User: The target is an iron chaperone from Devosia sp.

Target sequence: MTVEPDNAGVAGSAAVDAYLARTPEPFRQAMADIRALLRSAAPDAREALVYGVPGIRQKGPLVCYAAFKAHCGFYPMDPVLLERFAPELTGFKTAKGTIQFTPDQPVPADLILRIVAARLEQDKAKGGRRG

Starting binder: ESEEIVREYRETYKDGSERIVTVTQEELNGETVYVFQEEYITPDGNVDYEFEFVAFPEEEPVLQ

A model of the two together, with the target as the first chain:
């Protein structure tokens, strides 16, 4: 049995479109705002569903984001990186690779852009981890 | 040390590389959370990438 947490080889942007279409307002706009920021910050990354939620990837997943019943999540997907930005997150509930937010208190755009930039630097250093 | 593996998914590719997804149930400040850890292991046995993704129970994403 093959586990396919993301199906990035299949029209990933269409899958993200469908996710947003199923998401009610005001959560849909919050997802669309993050999506636009990610497209700007990582123009070469591919859109995909990661564990059923929207995200972007190059070799592996970079970040993802999600809408739930009562809140949203933004996922830097690296708990060490999350700790680096912790002083800027004092208004948000956080845990390991997760930042919770609501549409009326979104994660600041500048912070999202810097998180994505840091993830892209880690991605560029792939292979360099091996020496 | 109360981490408990709830699910494990493993895919082995033709070149011998592997993708391993482990879901662990943990307590974080009195709340139950699910921690998703993914590793991609090259045919040489080296970790190419890894990440963590945390979901609260009411936020349980699709695990597939």

Every structure and binding effect discussed here is computed, not measured. What does R19Y, in the binder's second strand, do?

Model: It is predicted to be harmful. An aromatic ring replaces a flexible, positive side chain, but neither version has a reliable placement on the target, so contacts cannot explain the loss. The starting binder remains the template, the design that each step builds on.

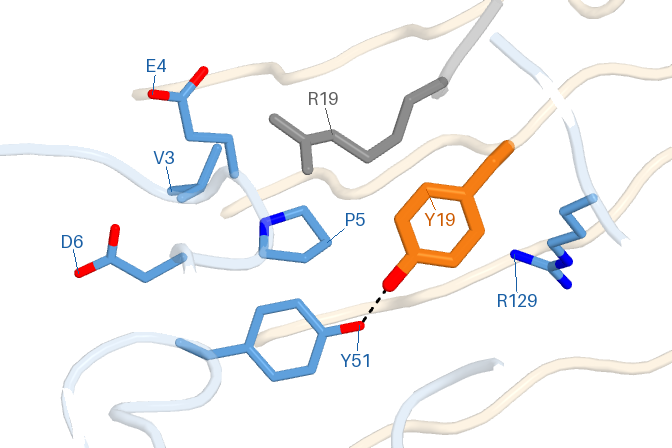
R19Y, with the old side chain in gray, the new one in orange, and target residues including V3, P5, D6 and Y51 in blue. Only one of the repeated predictions is pictured each time, with dashes for its possible hydrogen bonds; the description keeps to bonds found in a majority of the models.

User: What about F56G, in a binder loop?

Model: Predicted affinity is lower, so the change is dropped. Glycine removes a large hydrophobic ring and loosens the backbone. Either could matter, but the binding position is uncertain before and after.

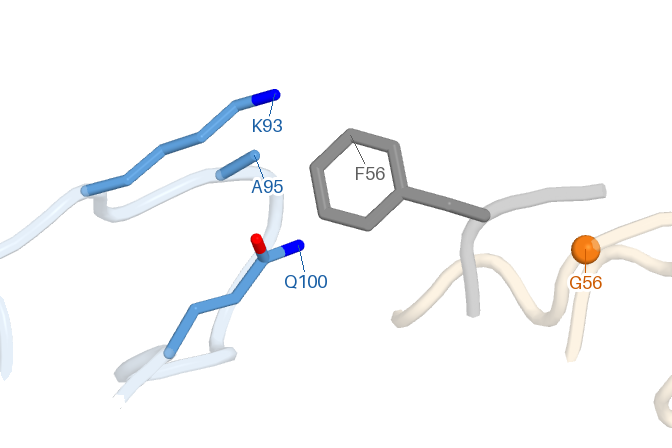
F56G with target residues K93, A95 and Q100.

User: And E38K in the third strand, together with E52G in the fourth?

Model: The calculation disfavors the pair. One change reverses a charge, and the other introduces glycine, which often destabilizes strands. With no dependable model of the complex, neither can be singled out.

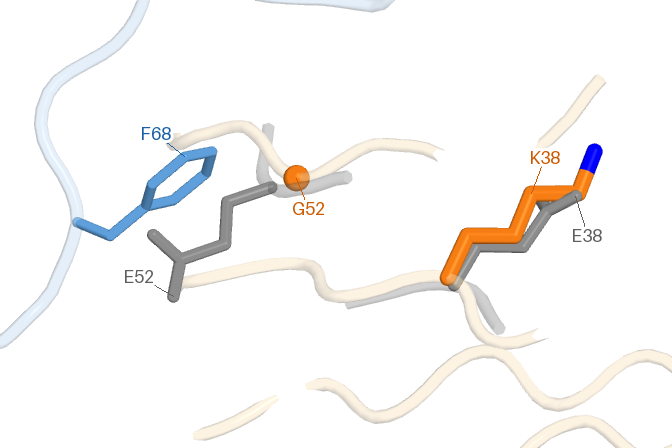
E38K and E52G with target F68, the old binder laid onto the new pose.

User: How does E26D in the second strand fare with F53E in the fourth?

Model: Together they are predicted to be harmless, with no gain, and the template stays. One acid is shortened and a ring becomes an acid. Neither design docks convincingly, so this says little about what either position needs.

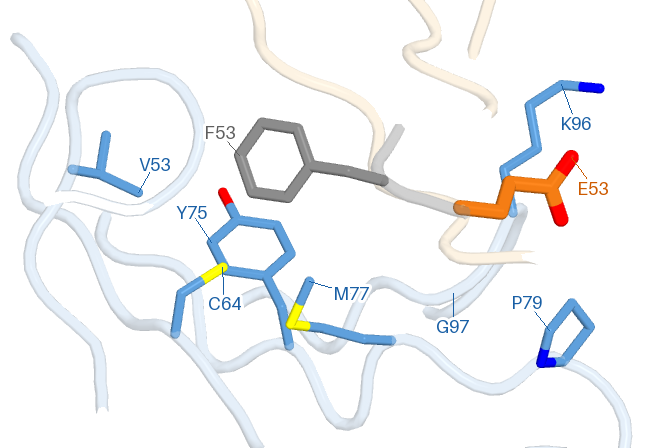
F53E with target residues including V53, Y75, M77 and G97.

User: What happens with F51M, in the fourth strand?

Model: Predicted affinity is about the same. The model does now place the binder, with its flexible M51 against target P61 and M77, where the phenylalanine version has no clear position. Those hydrophobic contacts bring no net advantage, and the change is not kept.

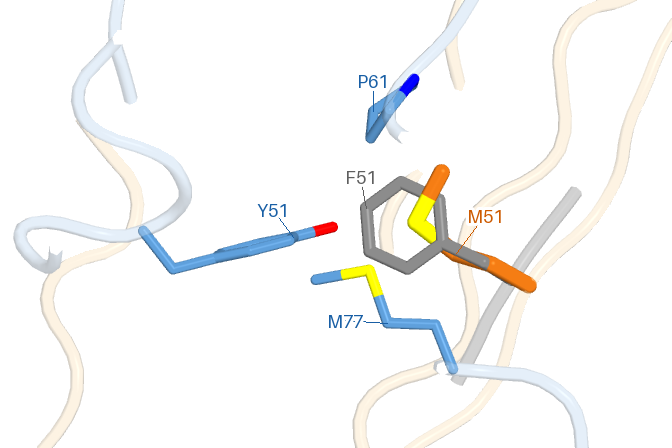
F51M with target residues Y51, P61 and M77.

User: What does E38V do in the third strand?

Model: It is disfavored by the calculation. Valine generally suits strands, but it gives up glutamate's charge and hydrogen bonding. The placement remains unresolved, so no particular contact can be blamed.

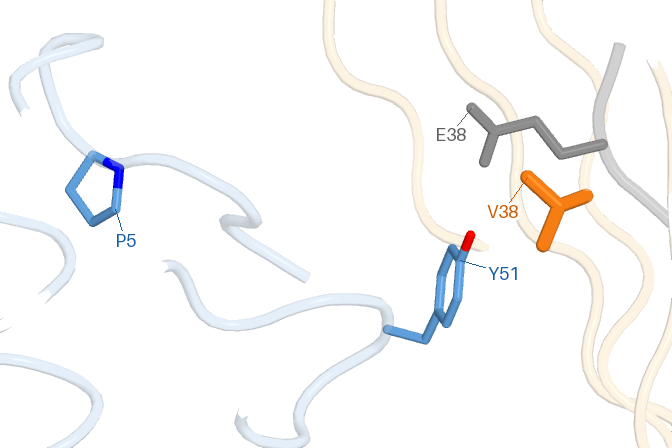
E38V with target residues P5 and Y51.

User: And E38I at the same position?

Model: This too is predicted to be harmful, again without a trustworthy pose. Two branched hydrophobic residues now fare worse than glutamate, which suggests that its polar end or its reach is useful.

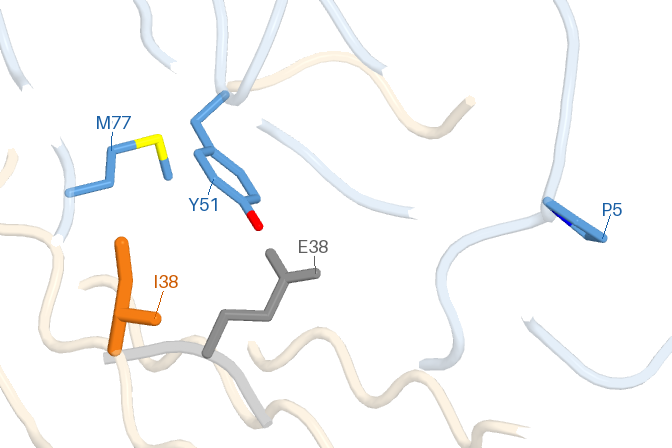
E38I with target residues P5, Y51 and M77.

User: What about E31N, earlier in that strand?

Model: Predicted affinity falls. Asparagine is still polar, but shorter and uncharged. Neither version settles on the target, so the cause is unclear.

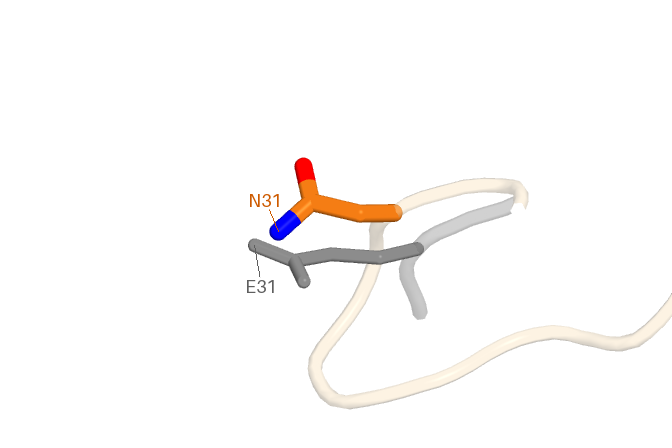
E31N, with the old binder laid onto the new pose and no target residue close enough to draw.

User: How does E31Y compare with the template?

Model: The calculation disfavors it, and the docking stays uncertain. Both a small amide and a large ring lose to glutamate here, so the missing negative charge is a plausible common cause.

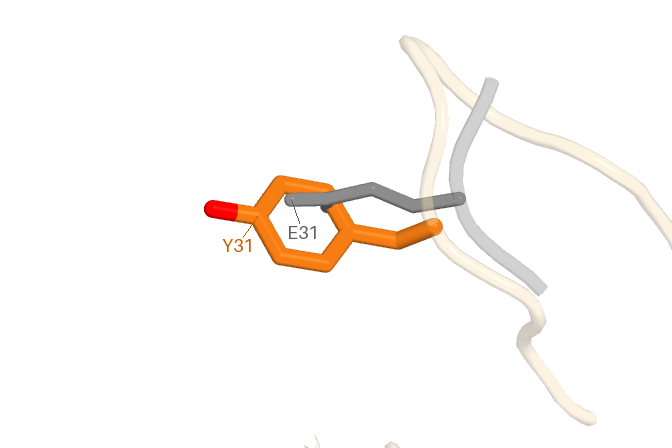
E31Y, with the old binder laid onto the new pose and no target residue near enough to show.

User: What comes of Y9H in the first strand, combined with E38S?

Model: The combination is predicted to be harmful, so the starting binder is still the template. Both side chains shrink, and there are no reliable contacts to compare. The result fits a preference for binder E38, but Y9H could also be responsible.

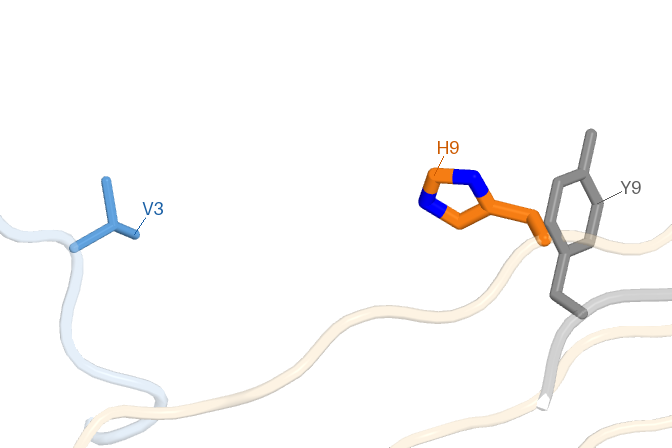
Y9H with target residue V3.

User: What does F51I do in the fourth strand?

Model: It is predicted to be helpful and becomes the new template. The previously unplaced binder now rests I51 against target Y51 and M77. Methionine also reaches target M77 without a gain, so hydrophobic contact alone seems insufficient. Isoleucine's compact, branched shape may fit better or steady the strand.

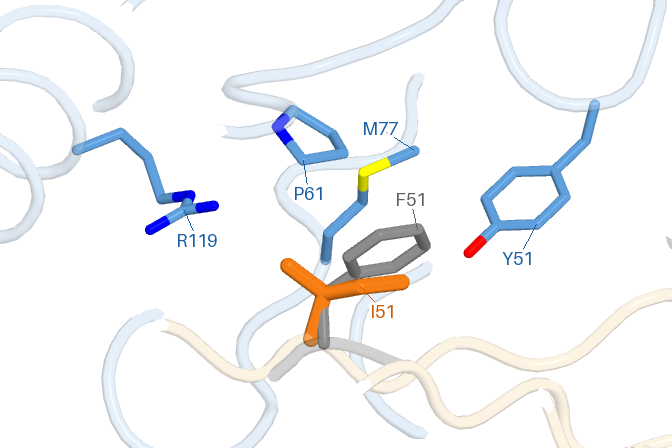
F51I with target residues Y51, P61, M77 and R119.

User: On that template, what about V47D and E60W, both in binder loops?

Model: Predicted affinity is essentially unchanged, and neither is kept. Binder V47 has no lasting target contact, and D47 only grazes target K126. Binder E60 forms a salt bridge with target K69, whereas W60 lies against target Y51, V53, F68 and Y75. The binder also moves, and its Y9 leaves target P5. The new packing may simply offset these losses.

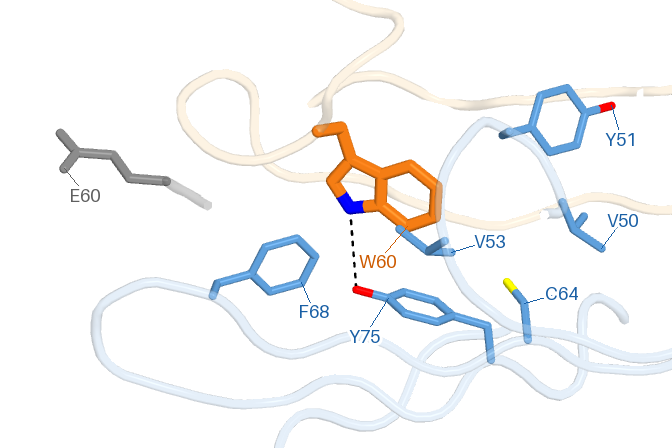
E60W with target residues including Y51, V53, F68 and Y75, the old binder laid onto the new pose.

User: And D48E in the fourth strand, with E58D in a loop?

Model: The calculation favors this pair, and both changes join the template. Binder D48 packs against target G127 and hydrogen bonds to its backbone, while the longer E48 lies against target K59, whose positive charge may suit it. Binder E58 has no stable contact, and D58 just brushes target F68 and H71.

The pose shifts too. Binder L63 gains target Y51, while binder Y9, I51 and F53 lose their contacts with target P5, Y51 and M1, respectively. The benefit could come from either change or from the overall repositioning.

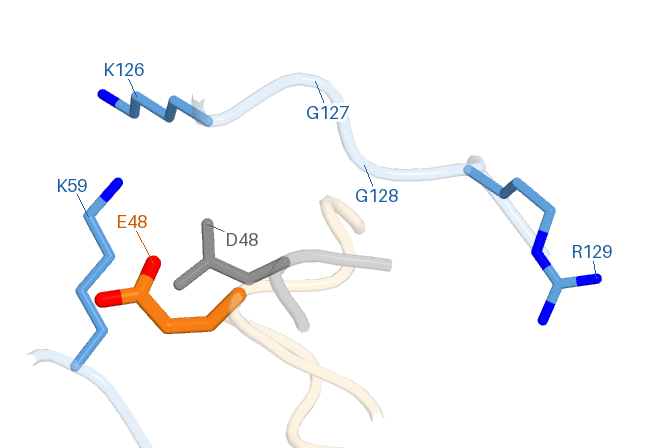
D48E with target residues including K59, K126 and G127.

User: What if R19Y and E31Y are now made together?

Model: Predicted affinity is much lower, and the template stays. There, binder R19 only skims target V3 and Y51, while binder E31 forms a salt bridge with target K93. With the two tyrosines, the model no longer finds a reliable pose. Losing the charge pair is a plausible cause, but each change is also disfavored alone in the starting binder, so both may contribute.

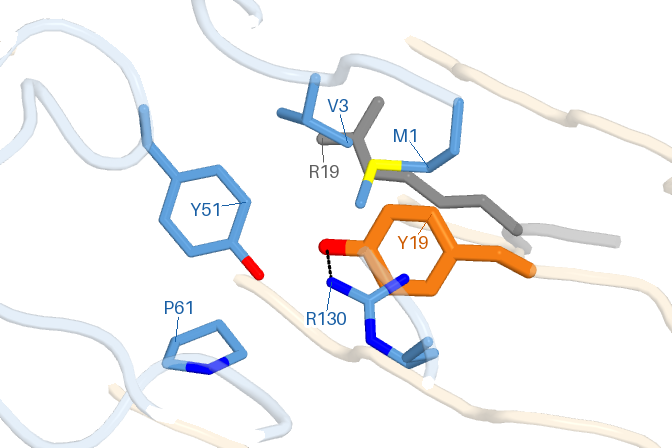
R19Y with target residues including V3, Y51 and P61.

User: How does Y49F, in the fourth strand, fare?

Model: It is predicted to be harmful, so tyrosine stays. Both rings pack against target K59, G60 and P61, and the contacts do not explain the difference. The lost hydroxyl may suit this partly polar loop, though no specific hydrogen bond accounts for it.

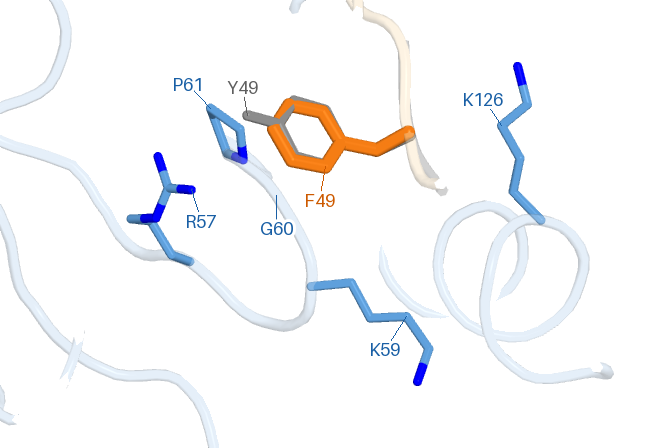
Y49F with target residues including K59, G60 and P61.

User: What about E60Y, in the loop near the binder's C-terminus?

Model: It is strongly favored by the calculation and enters the template. Binder E60 by now makes only a glancing contact with target F68, and Y60 has no persistent target contact, so the effect appears indirect. As the pose shifts, binder E52 gains a backbone-to-backbone hydrogen bond with target D78, binder V62 packs on target F68, and binder L63 reaches target V53. A salt bridge between binder E26 and target K96 is lost. Tyrosine may favor a tail shape that seats the neighboring residues better.

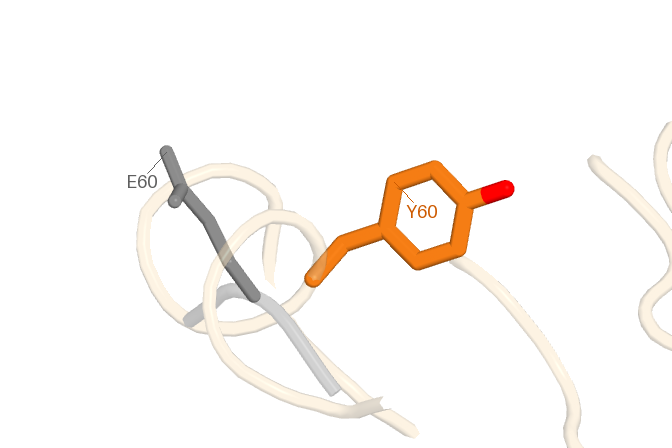
E60Y, with no target residue close enough to draw.

User: And E48Y in the fourth strand, with the loop change F56D?

Model: They are predicted to be very harmful, and neither is kept. In the template, binder E48 lies against target K59, and binder F56 packs on target K93, A95 and Q100. The variant has no dependable placement. A bulky ring replaces an acid beside a lysine, and a short acid replaces a packing ring. The earlier loss with F56G is consistent with that ring mattering, but this step cannot separate the two changes.

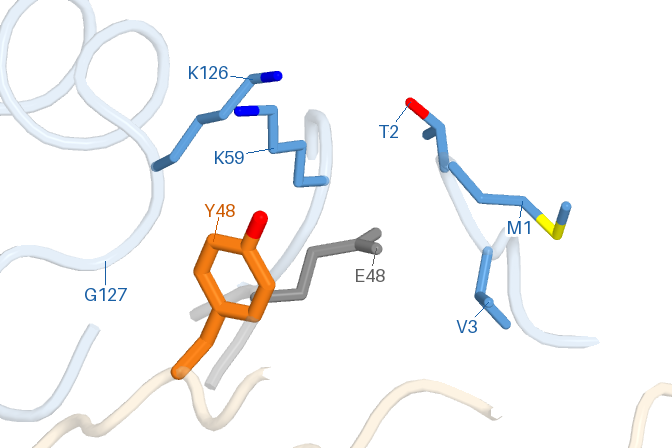
E48Y with target residues including K59, K126 and G127, the variant laid onto the earlier design's pose.

User: Which design is best overall?

Model: The one carrying D48E, F51I, E58D and E60Y. Its predicted affinity is much higher than the starting binder's, and its interface is modelled with confidence.

Final binder: ESEEIVREYRETYKDGSERIVTVTQEELNGETVYVFQEEYITPDGNVEYEIEFVAFPDEYPVLQ

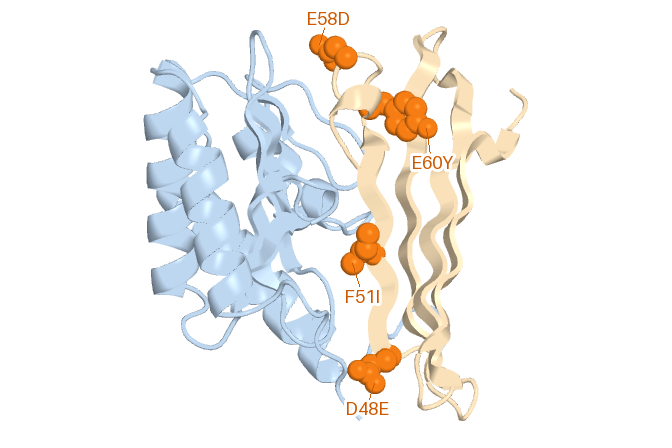
The whole final complex, with the target in pale blue, the binder in pale orange, and side chains that differ from the start as orange spheres.

User: What does this target want from a binder?

Model: The predictions favor an interface built on the binder's fourth strand. Binder E52 makes backbone hydrogen bonds with target M77 and D78, and binder V54 with target K96 and T98. Hydrophobic side chains flank them: binder I51 on target M77, binder F53 on target Y51, Y75, M77 and G97, and binder F56 on target K93, A95 and Q100. Isoleucine is the preferred residue tried at binder position 51, and tyrosine at position 49, against the target's K59 to P61 loop.

Target Y51 is a hub in the model. Binder V21, F36 and L63 also pack on it, binder E38 hydrogen bonds to it, and binder Q64 pairs with its backbone. Nearby, binder V62 covers target F68 and binder E59 hydrogen bonds to target H71, Y75 and Q100, though these two positions are untested. Tyrosine at binder position 60 seems to help this tail indirectly.

The predictions also favor glutamate at binder position 31, paired with target K93, and at 38. Glutamate at 48, beside target K59, has support only from paired changes. They argue against removing the acids at binder positions 31 and 38, putting tyrosine at 19, losing the hydroxyl of Y49, or stripping the ring from F56.